The target is a Marinilabiliaceae protein annotated as polyketide cyclase / dehydrase and lipid transport, possibly just one domain of it.

Target sequence: MTRFESEIKDVNQPASAIYQVLSNFDNFDHLLPEDKISNWQSFGDSCRFEVVGLGQFGLKIVNKDADKMVKYTADGSVPFNFFLWVQLKEIDSSTTKIKVTLDADLNPMLKMVASGPLKKFVGLLAEAIASHTY

Starting nanobody, numbered sequentially along the chain: EVQLVESGGGQVETGGSLRLSCQASGSPSSFLIRAWFRQRPGKEREFVATILAFLGLTTYGSSVKGRFTISRDNAKSTVYLQMNSLKPEDTAVYYCYALSFGGSSWGQGTQVTVSS

A model of the two together, with the target as the first chain:
Amino acid sequence: MTRFESEIKDVNQPASAIYQVLSNFDNFDHLLPEDKISNWQSFGDSCRFEVVGLGQFGLKIVNKDADKMVKYTADGSVPFNFFLWVQLKEIDSSTTKIKVTLDADLNPMLKMVASGPLKKFVGLLAEAIASHTY
Amino acid sequence: EVQLVESGGGQVETGGSLRLSCQASGSPSSFLIRAWFRQRPGKEREFVATILAFLGLTTYGSSVKGRFTISRDNAKSTVYLQMNSLKPEDTAVYYCYALSFGGSSWGQGTQVTVSS
């Protein structure tokens, strides 16, 4: 597995507020860029959507640790196996630190052509979580 | 099977610009990755630019960053490489690359020659 990590981000929210959004796709309100995906459907612990240029894609939650971590993987067919998780560490009642990590099963060619974009994706997701309106 | 056809190569003066195109045809018609590589005289093929279908995220080789831009037109199954501020060191055969669920494909290459 090839690992990509975001910078640690400060979020002006208690961990429980962030966890409630991350742990239920029904609560993924505006986290995903609406101009890059379409046909969003949530089923609580799983979701489906269309990715421009790729087609239908899905995610599912595979681990929850209340107020500390949520882990996802693909739901359905995938171009490569991966796990994506968000770690939360509450600093005080109004501030939480987060980090986004992606583990992807990349062969040498995929490492060359996908690593840069995947690193950017991990950073963008961390920024989206930090700037989300809770 | 997927066929990739590059076009837009040619000769240009130092400081000039060219736009390469790579049109995909056949099956499958959806791609996780579209990318450009190049092979300079006497060198191994090297990475130039990539675009990931997911969110359209791009990354560039260090020698071309800021000068080259990869873009795509999904309706035409085409990716582009806009090459600005060209240098003699950019002289190479440029190859497009695509990855789908069915595997990877390479184009035949197009020659870019940058004169002093």

All the structures and outcomes here are computed predictions of the binding interface, and none has been measured.

The first candidate is F101R, in CDR3, and its predicted affinity is about level with the starting design's. The phenylalanine rests against target loop residues V78 and P79, while the arginine gives that up and hydrogen bonds to the backbone of target Q56. This looks like an even trade of nonpolar packing for a polar contact. The starting design remains the parent, meaning the best so far and the base for the next mutation.

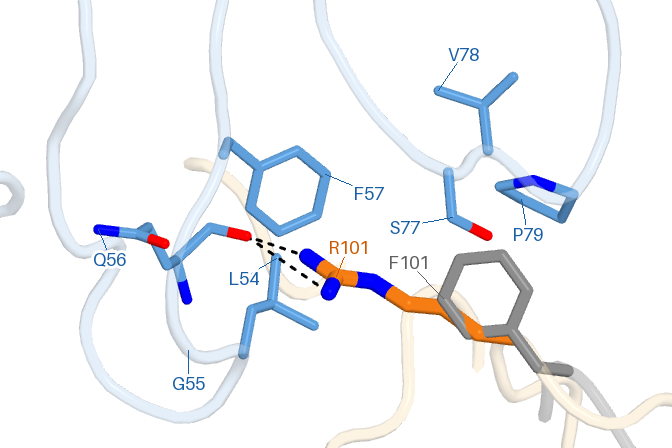
F101R, with the old side chain in gray, the new one in orange and target residues, including Q56, V78 and P79, in blue. Each close-up shows one of several predicted models, with close polar atoms joined by dashes; the discussion ignores those that don't recur across predictions.

Versus the parent, the CDR2 mutant L52M is probably the stronger binder. Leucine touches P117 on the target's helical surface, and methionine keeps that contact while also reaching target L118. A longer, unbranched side chain that is still nonpolar presumably fits further into this hydrophobic patch. L52M becomes the parent.

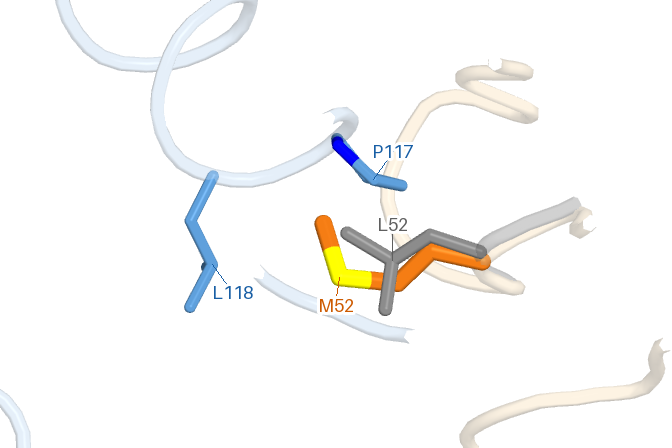
L52M beside target P117 and L118.

With L32D, in CDR1, the nanobody's predicted hold on the target is much weaker. The leucine sits against target L54, P79 and F80, whereas aspartate finds no lasting contact. Binder F31 picks up P79 and F80, but other packing disappears, including binder S30 on target L54. A short, charged side chain is probably a poor match for such a greasy surface, and the neighbour's help does not make up for it. L32 stays.

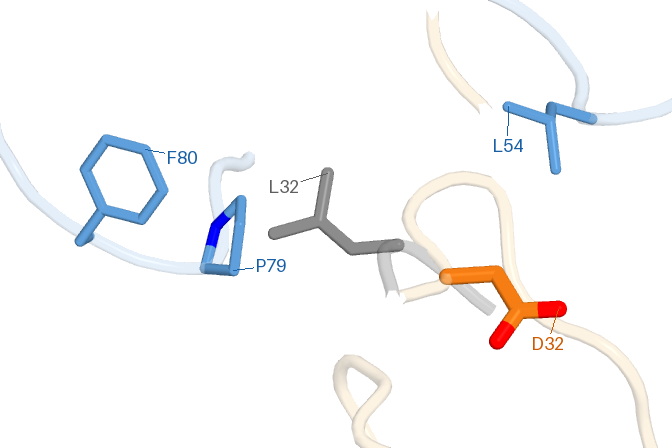
L32D with target L54, P79 and F80.

S30N, also in CDR1, roughly matches the parent in the predictions. Serine both touches target L54 and hydrogen bonds to its backbone, and asparagine keeps only the packing. That hydrogen bond apparently contributes little, and the parent is unchanged.

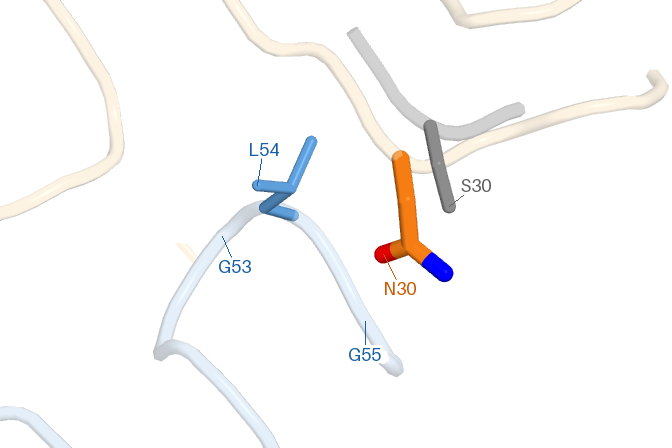
S30N next to target G53, L54 and G55.

For L55K, in CDR2, the prediction is a large loss of affinity. The leucine lies against target K36. Lysine instead contacts target P33, hydrogen bonds to its backbone and forms a salt bridge with target D35. That sounds attractive, but binder F54 leaves target V51 for P33 and E34, and binder T59 comes off target K120. Charged groups pay a price for leaving water, and the new polar contacts probably cover neither that cost nor the disturbed packing. The mutation is dropped.

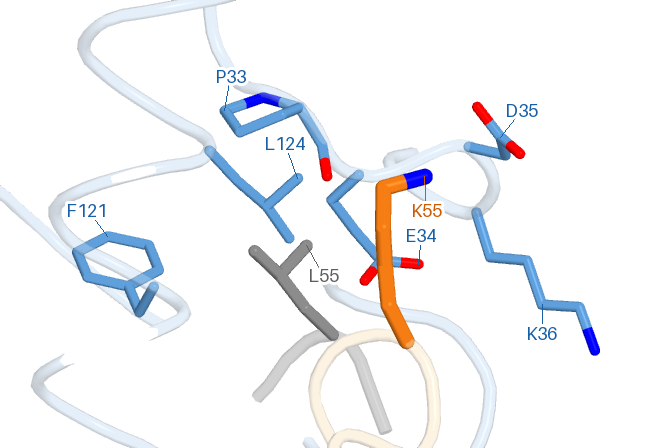
L55K among target P33, E34, D35 and K36.

Compared with the parent, the CDR2 pair T50R+A53N is likely a far weaker binder. In the parent, T50 hydrogen bonds to the backbone of target V113 and fits against V113 and P117, while A53 touches target L54. The candidate cannot be placed reliably on the target, so there are no new contacts to read. Arginine may be too big for the threonine's spot, but the asparagine could also be responsible. Neither is kept.

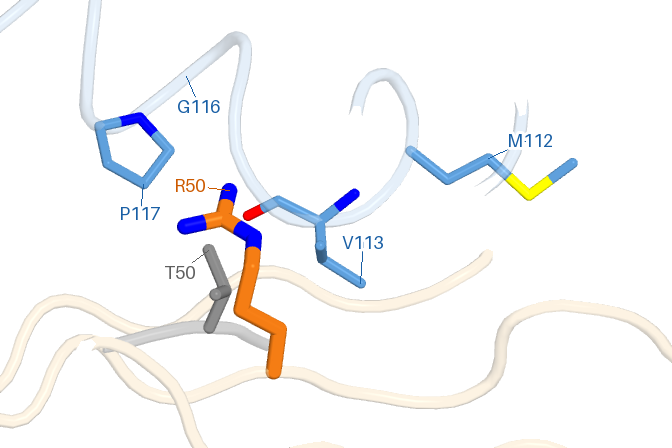
T50R with target M112, V113, G116 and P117.

F54R+L55Y, again in CDR2, leaves the computed grip on the target much weaker. Binder F54 trades its packing on target V51 and F121 for an arginine that forms a salt bridge with target E34 and a hydrogen bond to the V52 backbone. Tyrosine at 55 leaves target K36, lies against P33, F121 and L124, and hydrogen bonds to E34. Around them, contacts reshuffle, with binder I33 losing target A114 and binder L57 losing target P117. The two mutations cannot be separated, but extra polar contacts again fail to improve this loop, and the parent stands.

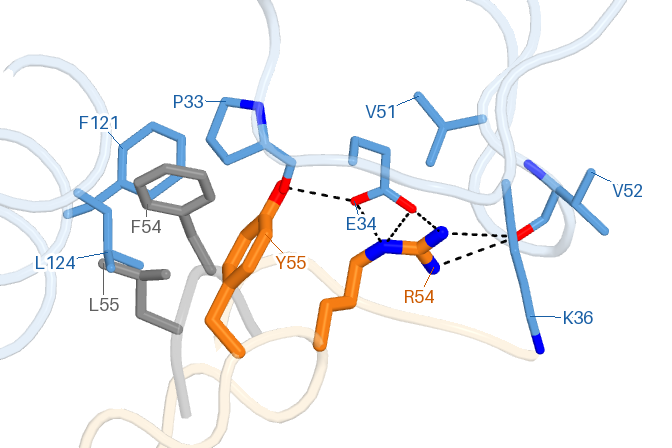
F54R+L55Y near target P33, E34, V51, V52 and F121, with the old binder laid onto the new pose.

M52K+L99I, spanning CDR2 and CDR3, falls far short of the parent in the predictions. M52 normally lies on target P117 and L118, and L99 on target L110, but this candidate yields no trustworthy binding arrangement. A charge in the methionine's hydrophobic patch is a plausible cause, though the altered branching at 99 is not tested alone. Both are discarded.

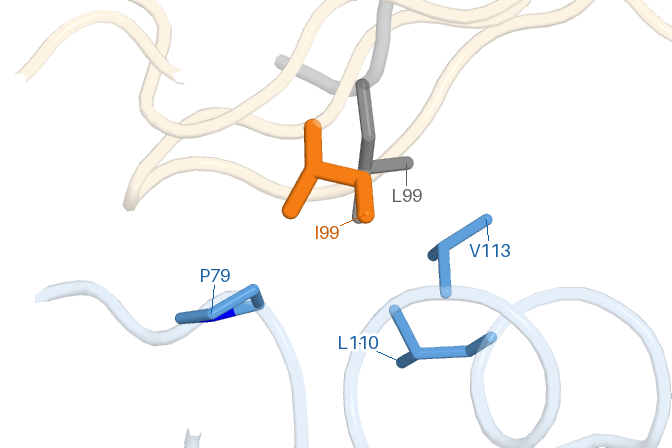
L99I with target P79, L110 and V113.

F54I, in CDR2, brings a gain in predicted affinity. Phenylalanine contacts target V51 and F121, while isoleucine keeps only F121, and over in CDR3 binder L99 now reaches target P79. A smaller hydrophobic residue may let the nanobody seat more comfortably, although the contacts only partly explain the gain. The parent now carries L52M+F54I.

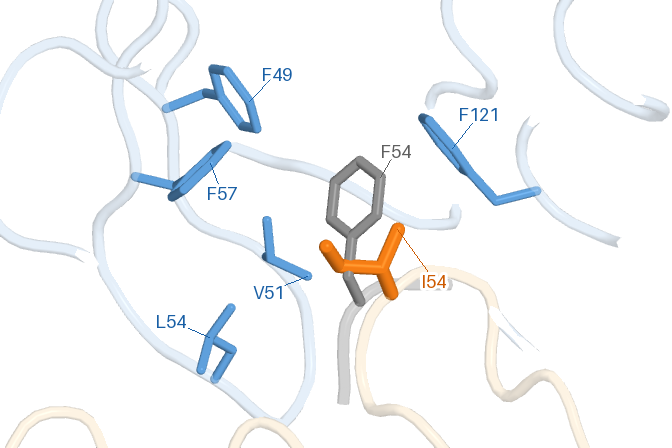
F54I with target F49, V51, L54, F57 and F121.

Against this parent, I33L+I54K is probably much the weaker binder. In CDR1, leucine at 33 touches target V113 and A114 just as isoleucine does. In CDR2, lysine at 54 abandons target F121 and hydrogen bonds to the backbone of target V52. Binder L32 also loses target F80, binder F47 loses V113, and binder M52 loses L118. The lysine is the more obvious suspect, since it repeats arginine's departure from F121, but both were tested with a second mutation. The pair is dropped.

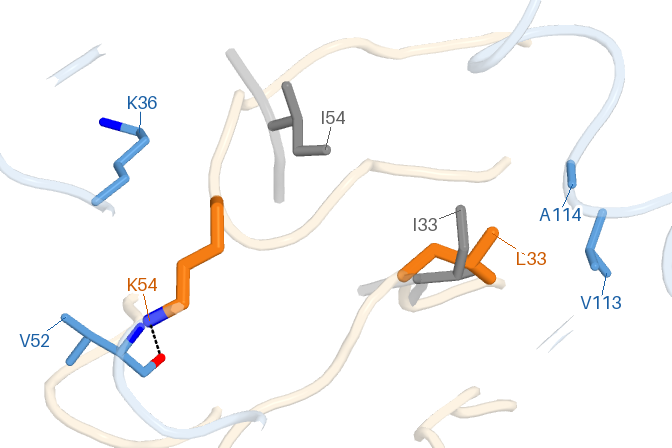
I33L+I54K with target K36, V52, V113 and A114, the old binder laid onto the new pose.

In the CDR1 mutant A35V, the modelled hold on the target is weaker. Both alanine and valine touch target V113, so the extra bulk finds no new partner. Meanwhile binder Y97 loses that same V113, and binder L32 and L99 lose target F80 and P79, respectively. The valine may act as a wedge in an already snug spot, so the alanine stays.

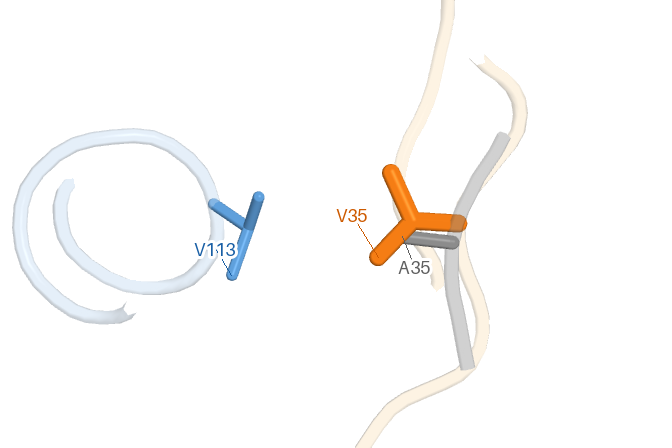
A35V next to target V113.

A53P, in CDR2, underperforms the parent in predicted binding. Alanine touches target L54, and proline has no stable contact at all. Binder S30 moves from target L54 to G53, and although binder I33 gains target P117, binder L32 and M52 lose target F80 and L118. Proline restricts the backbone, which may reshape the loop enough to unsettle its neighbours. It is not carried forward.

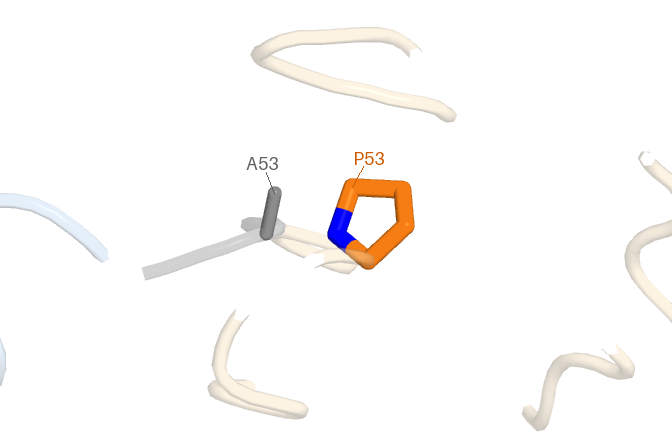
A53P with the old binder laid onto the new pose and no target residue near enough to be drawn.

The CDR2 pair A53L+L55I gives a large drop in predicted affinity. Locally little changes: position 53 still touches target L54, position 55 still touches target K36 and F121, and binder I54 even adds target V51 and L54. Further away, binder S30 loses target L54, binder L32 loses F80, and binder F47 loses V113. Added bulk or different branching might nudge the whole nanobody, but these contacts do not show which mutation matters. The parent is retained.

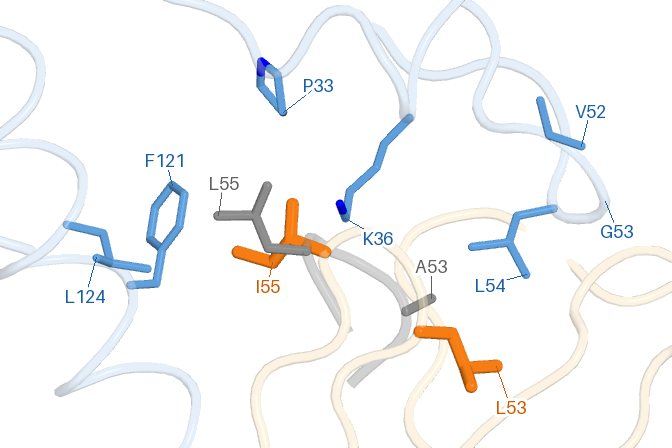
A53L+L55I among target P33, K36, L54 and F121.

Next to the parent, T50A, in CDR2, is expected to bind far more weakly. Threonine supplies a hydrogen bond to the target V113 backbone along with packing on V113 and P117, whereas alanine only grazes V113. Binder T59 also loses target K120. This single mutation suggests that T50 is an anchor, with a hydroxyl for the backbone and a methyl for the nonpolar surroundings. T50 stays.

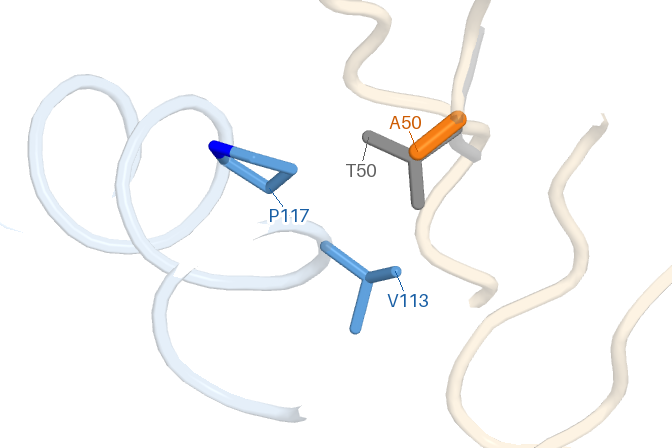
T50A with target V113 and P117.

With F101S, in CDR3, the predicted hold is essentially unchanged. In the current parent the phenylalanine contacts target L54 and P79, and serine touches target S77 instead. Since arginine is also tolerated here, the aromatic ring seems dispensable. The parent keeps F101 after this tie.

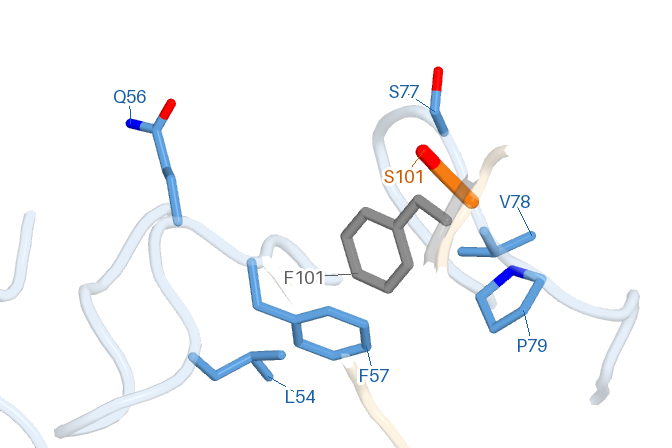
F101S near target L54, S77 and P79.

The CDR3 pair L99V+F101R outperforms the parent in the predictions. Valine at 99 keeps target L110 but lets go of P79. Arginine at 101 leaves target L54, lies against S77 and P79, and hydrogen bonds to the backbones of Q56 and S77. Binder F31 also gains a backbone-to-backbone hydrogen bond with target G53. Perhaps the shorter valine gives arginine room to settle. However, F101R alone was neutral on an earlier parent and L99V is not tested alone, so the credit belongs to the pair. Both join the parent.

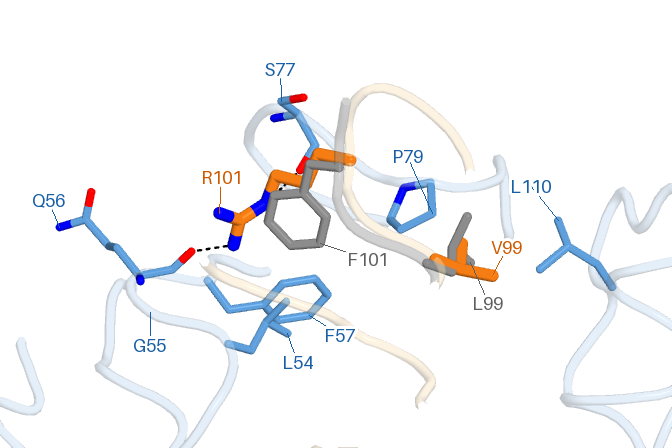
L99V+F101R with target Q56, S77, P79 and L110.

For A35F+M52I, in CDR1 and CDR2, predicted affinity falls sharply. Where alanine touches only target V113, phenylalanine reaches M109, L110 and V113. Isoleucine at 52 loses the methionine's contacts with target P117 and L118 and merely brushes L110, V113 and A114. The nanobody shifts on the target: binder F31 finds new packing but loses its hydrogen bond to target G53, and binder S30 and L32 leave target L54. Crowding at 35 would fit the A35V result, though M52I may contribute too. Neither is kept.

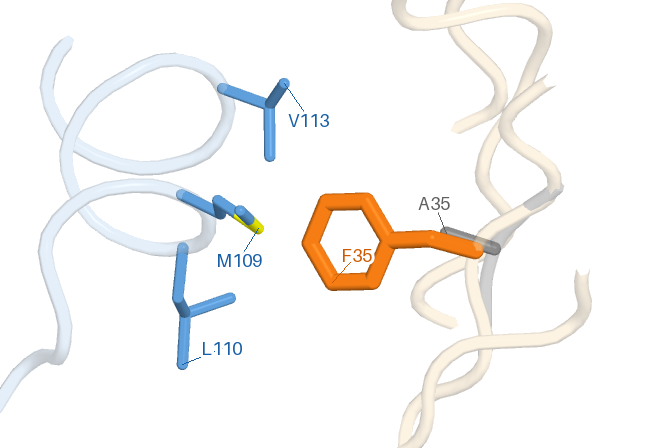
A35F with target M109, L110 and V113, the old binder laid onto the new pose.

Versus the parent, the CDR1 mutant L32I is probably the weaker binder. Isoleucine retains target L54 and P79 but misses F80. Binder N74 gains a contact with target G53, yet binder F31 loses its hydrogen bond there, and binder R101 loses both its bond to target S77 and its packing on P79. The penalty is milder than with aspartate, which suggests that position 32 needs leucine's shape as well as its hydrophobicity. L32 stays.

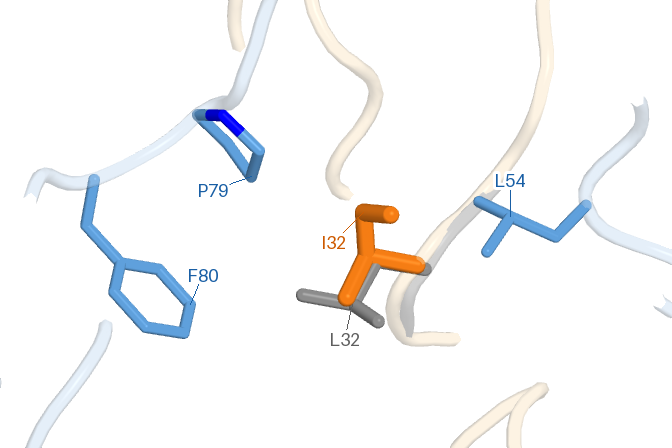
L32I with target L54, P79 and F80.

The best design overall is therefore L52M+F54I+L99V+F101R, which has a confidently modelled interface and is predicted to bind far better than the starting nanobody.

Final sequence: EVQLVESGGGQVETGGSLRLSCQASGSPSSFLIRAWFRQRPGKEREFVATIMAILGLTTYGSSVKGRFTISRDNAKSTVYLQMNSLKPEDTAVYYCYAVSRGGSSWGQGTQVTVSS

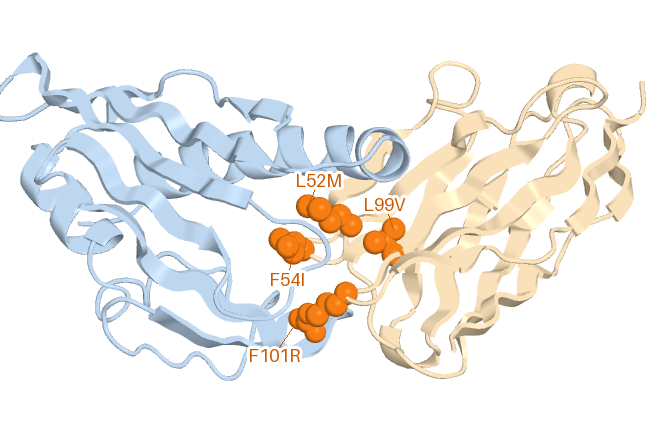
The final complex, with the target in pale blue, the nanobody in pale orange and the side chains that differ from the start as orange spheres.

What the predictions favor against this target is closely fitted nonpolar packing over its helical surface from M109 to L124. Binder T50 appears central, with its hydrogen bond to the target V113 backbone. Around it, the preferred residues are a flexible methionine at 52 for target P117 and L118, a compact isoleucine at 54 for target F121, and leucine at 55. Binder I33, F37, F47, L57, T58, T59, Y97 and W106 also contact this surface, though none is tested on its own.

On the target's neighbouring strand and loop, the predictions favor leucine at binder position 32, reaching target L54, P79 and F80. Losing that F80 contact is a recurring feature of candidates predicted to bind more weakly. Binder positions 30 and 101 tolerate the polar swaps tried, and arginine at 101 does best alongside valine at 99, where it bonds to the target backbone at Q56 and S77.

The predictions argue against enlarging the alanines at binder positions 35 and 53, replacing T50, or putting a charge at 32 or 55. Charges at 52 and 54 also look unfavorable, though that evidence comes only from paired mutations. Be especially wary of chasing salt bridges to target E34 and D35, since the candidates that form them lose packing elsewhere and are predicted to bind far more weakly.